The target is an RNA-binding protein: MSLSQAQKKAFRSIGHYLNPVVTVSENGVSDNLLAELGRALNDHELIKVKLALPERDDRTAMLEELINDSQAELVQSIGKTALLYRPNPKGNPKLSNIKRFENHHGRR

The starting binder is a nanobody, numbered sequentially along its chain: QVQLVESGGGLVQPGGSLRLSCAASGFTFDEYNMNWVRQPPGKGLEWVSGITWLLGTATYADSVEGRFTIIRDNDKKMVYLQMTSLKTEDTAVYYCAKDAEPSYGIGPNPEDLQSEGQGTQVTVSS

Backbone model:
């Protein structure tokens, strides 16, 4: 399911304070990197990745590859960073960056 | 102008089921949390259930958890309350309410809610 513009706006606000948890370099996308990306998405649902590639066209191509391989939705792309979202209803809500945010701003 | 129109109430025996509906208009429905509150005879308002707009997270008062299900349909701008295993204590006028202010999480305080409709009567009696 695609995120609404209101949901994307909220997710960008959450993502502002996230640190990158995956960095992709000129060495490209390995099986280990994809496993790390998949684990991060399964746990946190909304993650920030760093595209440590000097050329913009290379970053764009790499980002498209990551999205296709992970089936994540792109929430934001700014400079050398991107926010990716993939929901995991069976995950631990205490690890999710979005479920934790919703719970923190609701009833205590 | 915010409008919330409740329907689906009625007379039902203990253990029975009902589904309440709420038709919403006059506000950006998919950006507000939605709630059900009820008023038992001779008593004040009691929060029953809420559902968030951001993630669709449902929460329930202890007295109804496991028996009631809140559902929202953003395309139709509808909120539903599926009630099962009804008890005489569930007898009340049920109101649909939106959060008065935009928020991400659900608060159980009825004073933070905006209800505009006439409500729908649910009577659980032998």
């Amino acid at each position: 399911m695609s995120l609404s513009q209101a949901q994307k706006k909220a997710f960008r606000s959450i993502g502002h304070y996230l640190n990158p948890v995956v960095t992709v370099s000129e060495n490209g996308v390995s099986d280990n990197l994809l496993a790390e990306l998949g684990r991060a998405l399964n746990d946190h649902e909304l993650i920030k990745v760093k595209l440590a590639l000097p050329e913009r066209d290379d970053r764009t191509a790499m980002l498209e590859e990551l999205i296709n391989d992970s089936q994540a939705e792109l929430v934001q792309s700014i400079g050398k960073t991107a926010l990716l979202y993939r929901p995991n209803p069976k995950g631990n809500p205490k690890l999710s960056n979005i479920k934790r945010f919703e719970n923190h701003h609701g009833r205590r | 102008q915010v409008q919330l129109v409740e329907s689906g109430g009625g007379l039902v025996q203990p253990g029975g089921s009902l589904r309440l509906s709420c038709a919403a208009s006059g506000f950006t429905f998919d950006e507000y949390n939605m709630n059900w509150v009820r008023q038992p005879p001779g008593k004040g308002l009691e929060w029953v259930s809420g559902i968030t707009w951001l993630l669709g997270t449902a929460t329930y008062a202890d007295s109804v958890e496991g028996r009631f299900t809140i559902i929202r349909d953003n395309d139709k701008k509808m909120v539903y309350l599926q009630m099962t295993s009804l008890k005489t204590e569930d007898t009340a006028v049920y109101y649909c309410a939106k959060d008065a202010e935009p928020s991400y999480g659900i608060g159980p305080n009825p004073e933070d809610l905006q209800s505009e409709g006439q409500g729908t009567q649910v009577t659980v009696s032998s």

All structures and binding changes described here are computed predictions, not experimental observations.

## Trial 1: L55->G

What happens when L55->G strips a side chain from the binder's CDR2 loop? Predicted affinity is lower. The leucine rests against I98, K99 and E102 in a target helix, and also forms a backbone hydrogen bond to E102. With glycine, the model cannot place the binder reliably, probably because that packing is lost and the loop is more flexible. The starting design remains the current lead.

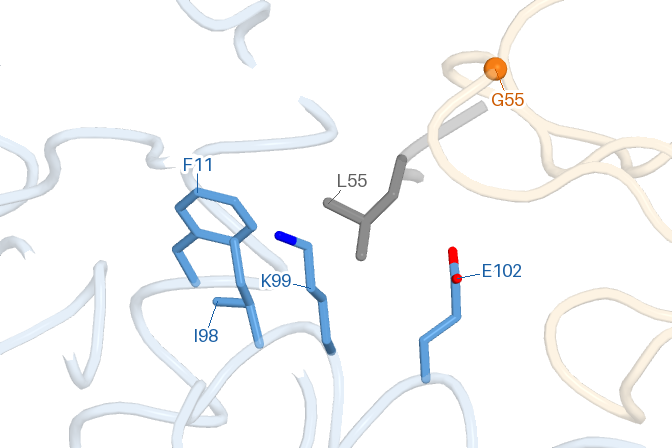
L55->G laid onto the earlier pose, with the old side chain gray, the new residue orange, and target F11, I98, K99 and E102 blue. The close-ups each come from a single predicted structure, whose polar contacts are dashed; the text follows the consensus of the predictions, so the two can differ.

## Trial 2: T57->R

How does the binder take a positive charge, through T57->R? The mutation is predicted to be tolerated, with no real gain, and is not kept. Threonine hydrogen-bonds to target E102. Arginine forms a salt bridge with it, lies against target K99 and hydrogen-bonds to target N103. The cost of ordering a long, flexible side chain may offset these added contacts.

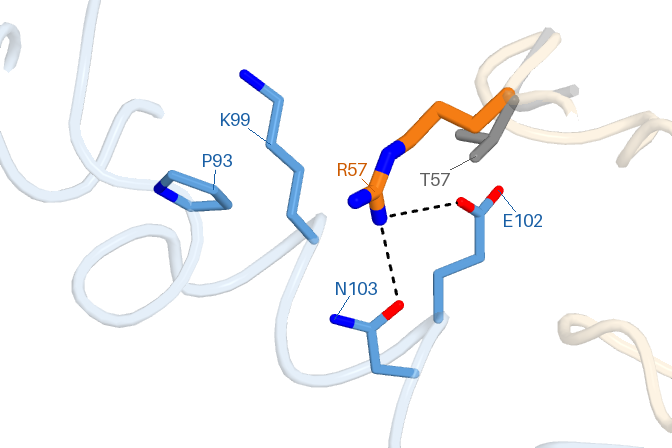
T57->R with target P93, K99, E102 and N103.

## Trial 3: G107->E

What about an acid in the binder's CDR3 loop, G107->E? It comes out behind in the prediction. The glycine only grazes target R107, and although glutamate might seem a natural partner for that arginine, the variant has no dependable pose. A nearby opposite charge does not guarantee a salt bridge.

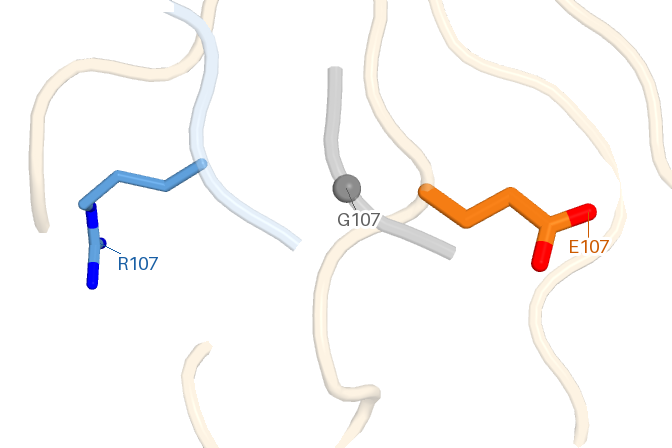
Binder G107->E with target R107.

## Trial 4: W53->F

Can one aromatic ring replace another, as in the binder's W53->F? The variant is a far poorer predicted binder. Tryptophan lies against the target's helical A6 and Q7, whereas phenylalanine leaves the binding mode uncertain. The smaller ring probably cannot cover this patch as the indole does.

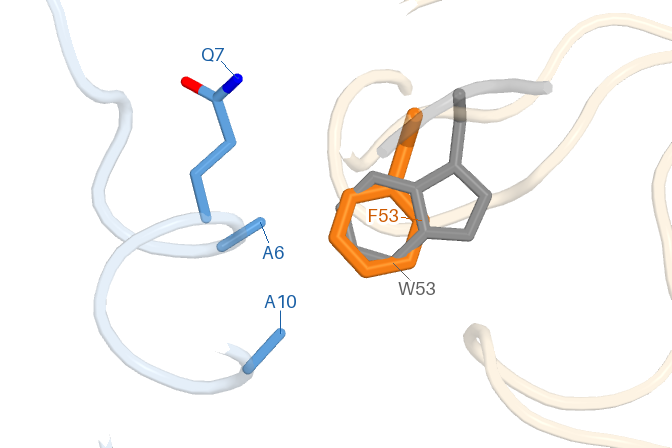
W53->F with target A6, Q7 and A10.

## Trial 5: T52->R and G105->F

What if two binder loops gain bulk together, through T52->R and G105->F? Predicted affinity is much lower. T52 touches and hydrogen-bonds to target E102, while G105 just brushes target E102, H105 and G106. No convincing complex forms with the larger residues. Crowding is plausible, but this trial cannot assign it to either mutation.

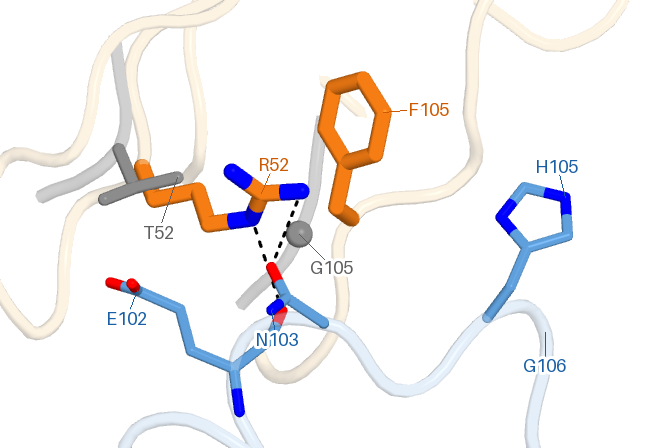
T52->R and G105->F with target E102, N103, H105 and G106.

## Trial 6: E31->V

Does the charge in the binder's CDR1 loop matter when E31->V removes it? The variant comes out level in the prediction, and the current lead stays. Glutamate sits against target A6, which valine hardly reaches. Neither the charge nor the full contact appears essential.

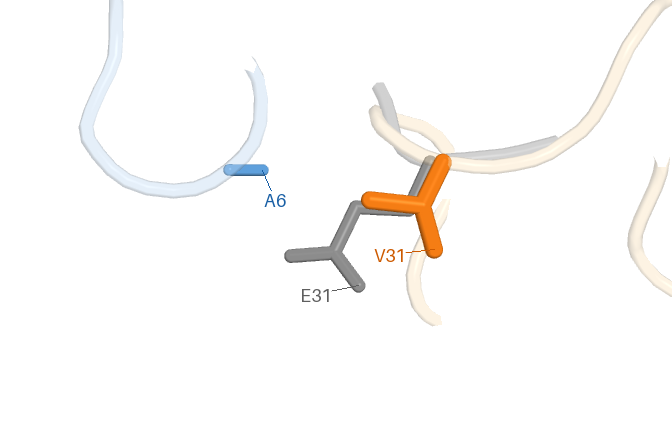
E31->V with target A6.

## Trial 7: E31->L

And with a slightly longer hydrophobic residue, E31->L? This design is far less likely to bind, by the model. In place of the glutamate's contact with target A6, there is no settled pose at all. The contacts do not explain why leucine fares so differently from valine.

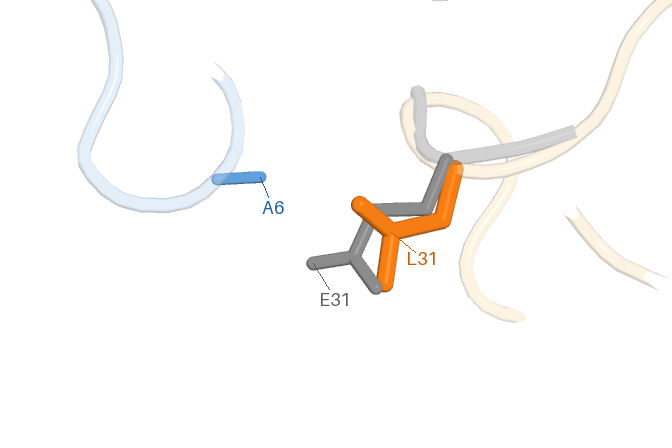
E31->L laid onto the earlier pose, with target A6.

## Trial 8: T52->S and P108->G

How does the binder respond to two smaller residues, T52->S and P108->G? The pair is predicted to be damaging. Serine keeps the hydrogen bond to target E102 but loses threonine's packing against it. Proline skims target R107, while glycine makes a backbone hydrogen bond to target R108. Lost packing or a looser loop may outweigh that new bond, but the two mutations cannot be separated here.

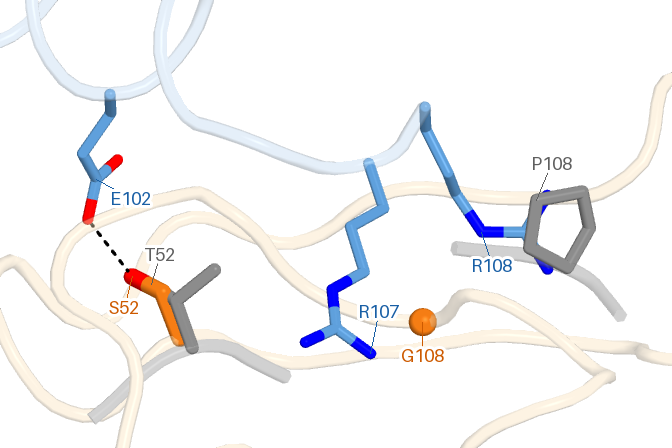
T52->S and P108->G with target E102, R107 and R108.

## Trial 9: G105->H

Is there room for a ring in CDR3, with G105->H? Predicted affinity is about unchanged, and the mutation is not carried forward. The glycine's faint contacts with target E102, H105 and G106 give way to histidine packing against G106. The pose also shifts, suggesting that the binder makes room by moving.

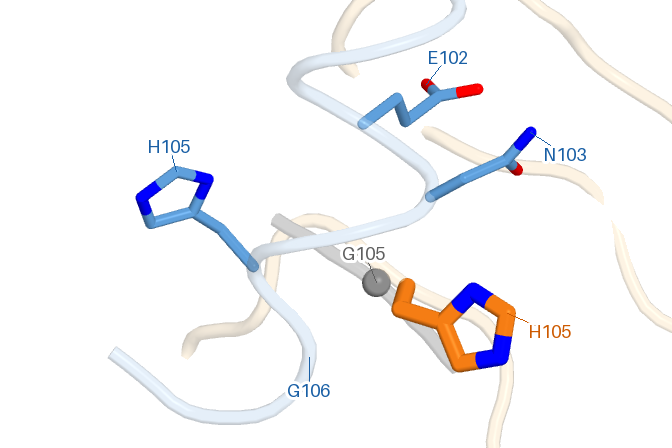
Binder G105->H with target E102, N103, H105 and G106.

## Trial 10: T52->N

Will an amide serve in place of a hydroxyl, as in the binder's T52->N? It comes out far behind in the prediction. Threonine both hydrogen-bonds to target E102 and fits against it, while asparagine yields no trustworthy pose. Asparagine can donate hydrogen bonds too, so shape and reach probably matter here.

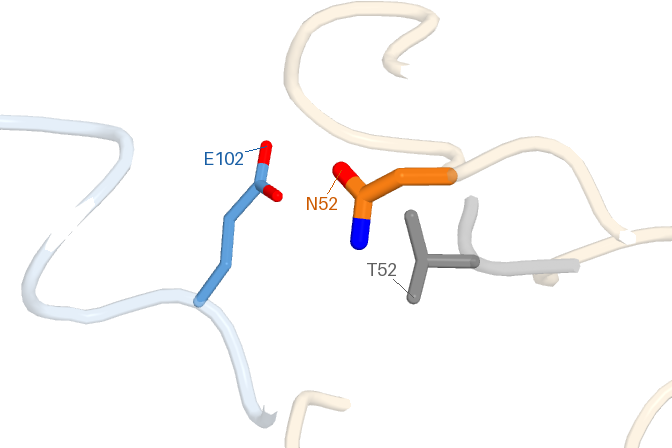
T52->N with target E102.

## Trial 11: L55->W and I106->D

What comes of combining L55->W and I106->D in the binder? The result is a much poorer predicted binder. In the current lead, L55 nestles against target I98, K99 and E102, and the backbone of I106 hydrogen-bonds to that of target R107. The variant cannot be placed with confidence, and either mutation could be responsible.

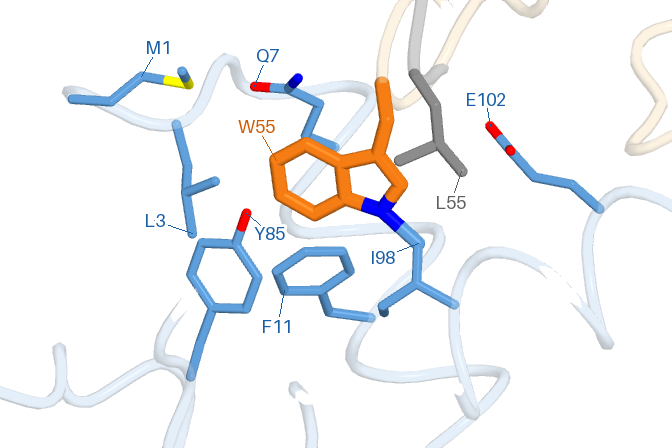
L55->W with target residues including Q7, F11, Y85, I98 and E102.

## Trial 12: I106->N

Suppose the binder's isoleucine becomes polar but neutral, I106->N: what follows? Predicted affinity is far lower. Asparagine could in principle keep the backbone hydrogen bond to target R107, yet no clear pose emerges. The branched, hydrophobic isoleucine may hold CDR3 in the shape that this bond requires.

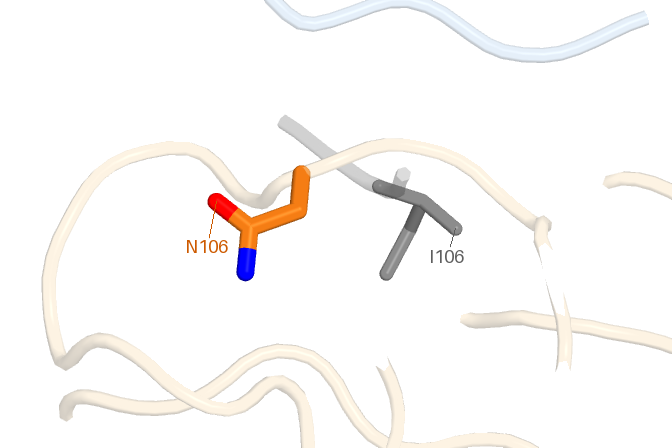
I106->N, with no target residue close enough to be drawn.

## Trial 13: G105->L

How does the binder fare with G105->L? The mutation is predicted to be severely damaging. Glycine sits lightly beside target E102, H105 and G106, and leucine leaves the complex unresolved. Since histidine is tolerated, size alone is not the explanation. Perhaps a flat, polar ring can be accommodated where a branched hydrocarbon cannot.

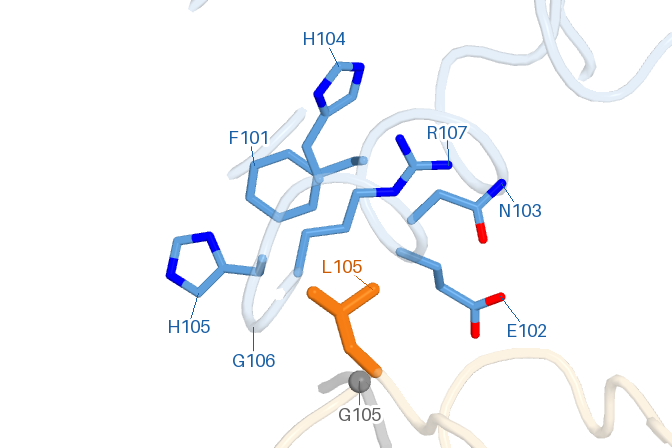
Binder G105->L with target residues F101 through R107.

## Trial 14: I106->D

What does I106->D do by itself? By the model, it makes the nanobody much less likely to bind. The pose that pairs this residue's backbone with target R107 is no longer reliably found. As with asparagine, a polar replacement may unsettle the loop. This mutation could account for the outcome of trial 11, leaving the effect of L55->W unknown.

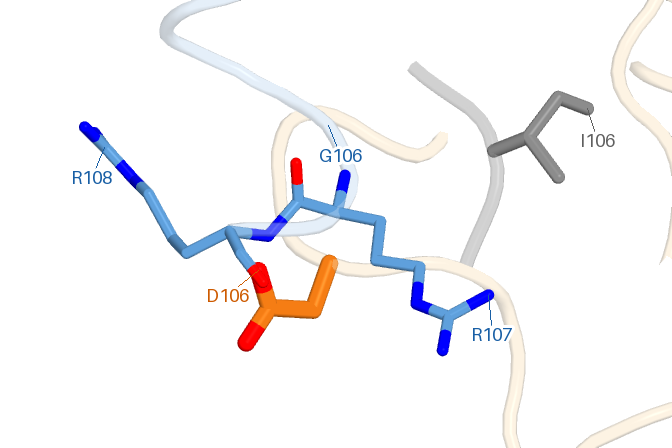
I106->D laid onto the earlier pose, with target G106, R107 and R108.

## Trial 15: T57->E

How does a negative charge suit CDR2, through T57->E? Predicted affinity is much lower, and the binder's placement becomes uncertain. Threonine can donate a hydrogen bond to target E102, whereas glutamate would probably repel it. That reading also fits the tolerated arginine, which pairs with the same acid.

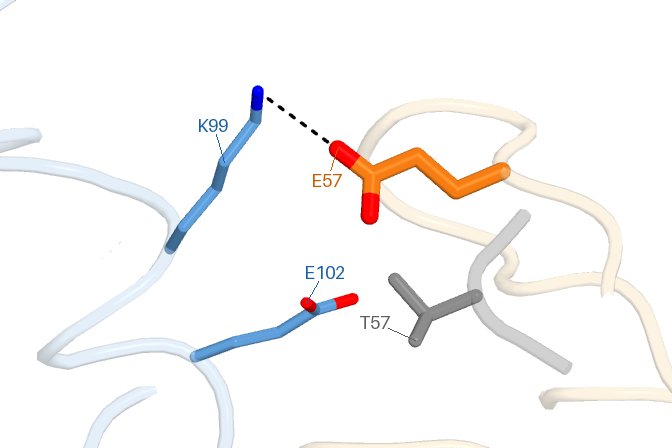
T57->E with target K99 and E102.

## Trial 16: G107->R

What about a basic residue in CDR3, G107->R? It comes out ahead in the prediction and becomes the current lead. The glycine has only a glancing contact with target R107, and the new arginine has no consistent partner on the target, so contacts do not explain the gain. An effect on loop shape or overall charge is possible, though it must depend on the side chain, since glutamate here falls behind.

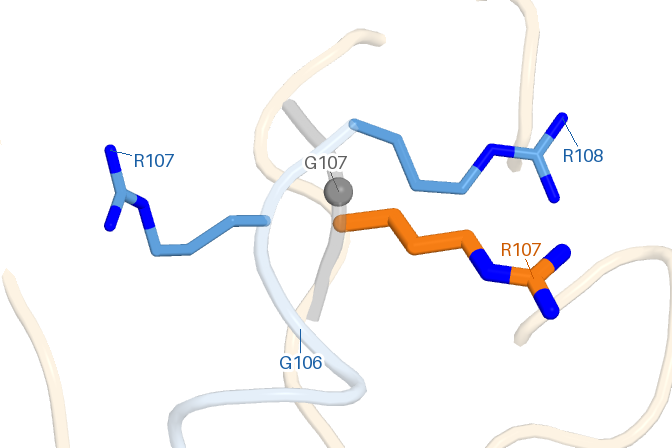
Binder G107->R with target G106, R107 and R108.

## Trial 17: P108->E and E111->K

With G107->R in place, what do P108->E and E111->K do to the binder? Together they are predicted to be advantageous, and both join the current lead. The proline has no lasting target contact in this background. Binder E108 forms a backbone-to-backbone hydrogen bond with target R107 and lies against target R108. Position 111 makes no steady contact before or after. The new contacts point to E108, but neither mutation is tested alone.

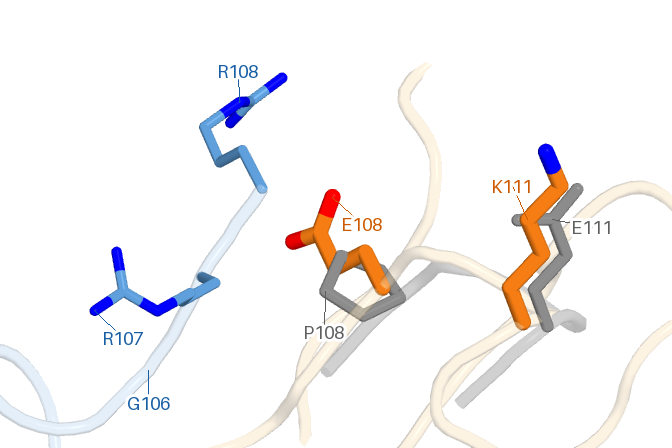
Binder P108->E and E111->K with target G106, R107 and R108.

## Trial 18: L55->E

What happens when the binder trades a leucine for an acid, L55->E? Predicted affinity is higher, and the mutation is kept. In the current lead, leucine contacts target F11, I98, K99 and E102. Glutamate retains the packing against I98 and the backbone hydrogen bond to E102, and adds a salt bridge to K99 and a hydrogen bond to target Y85. These polar partners appear to outweigh the nearby negative charges of target E45 and E102. Unlike glycine, glutamate still offers a carbon chain to pack with.

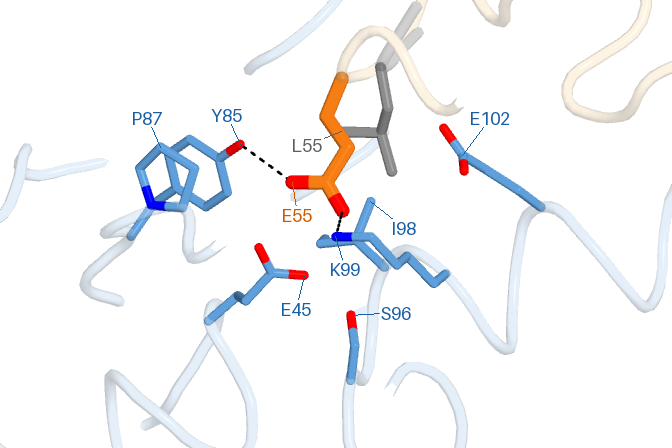
L55->E with target residues including E45, Y85, I98, K99 and E102.

## What the target wants

The best design overall carries G107->R, P108->E, E111->K and L55->E. It is a far better predicted binder than the start, and its interface is modelled with confidence.

Its sequence is: QVQLVESGGGLVQPGGSLRLSCAASGFTFDEYNMNWVRQPPGKGLEWVSGITWLEGTATYADSVEGRFTIIRDNDKKMVYLQMTSLKTEDTAVYYCAKDAEPSYGIRENPKDLQSEGQGTQVTVSS

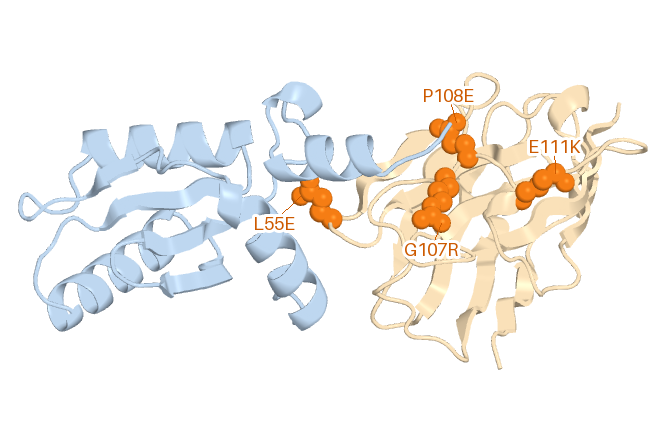
The whole final complex, with the target pale blue, the binder pale orange and the side chains that differ from the start as orange spheres.

The predictions favor a CDR2 that fits closely against the target's helices. That means threonine at binder position 52 and a hydrogen-bond donor at 57, both facing target E102, and tryptophan at 53 against target A6 and Q7. At binder position 55, they favor glutamate, which reaches target Y85 and K99 while resting on I98. Binder L54 and Y104, neither of them mutated, cover a largely hydrophobic patch that includes target A10 and F101.

In CDR3, the predictions favor backbone pairing with target R107 through binder I106 and E108, with E108 also forming a salt bridge to target R108 in the final complex. Binder K111 accompanies E108 without a demonstrated role. Arginine is preferred at binder position 107, even though it ends up near the like charge of target R107.

The binder changes to avoid, by the model, are glutamate at 57 or 107, asparagine or aspartate at 106, asparagine at 52, phenylalanine at 53, glycine at 55, and leucine at 31 or 105.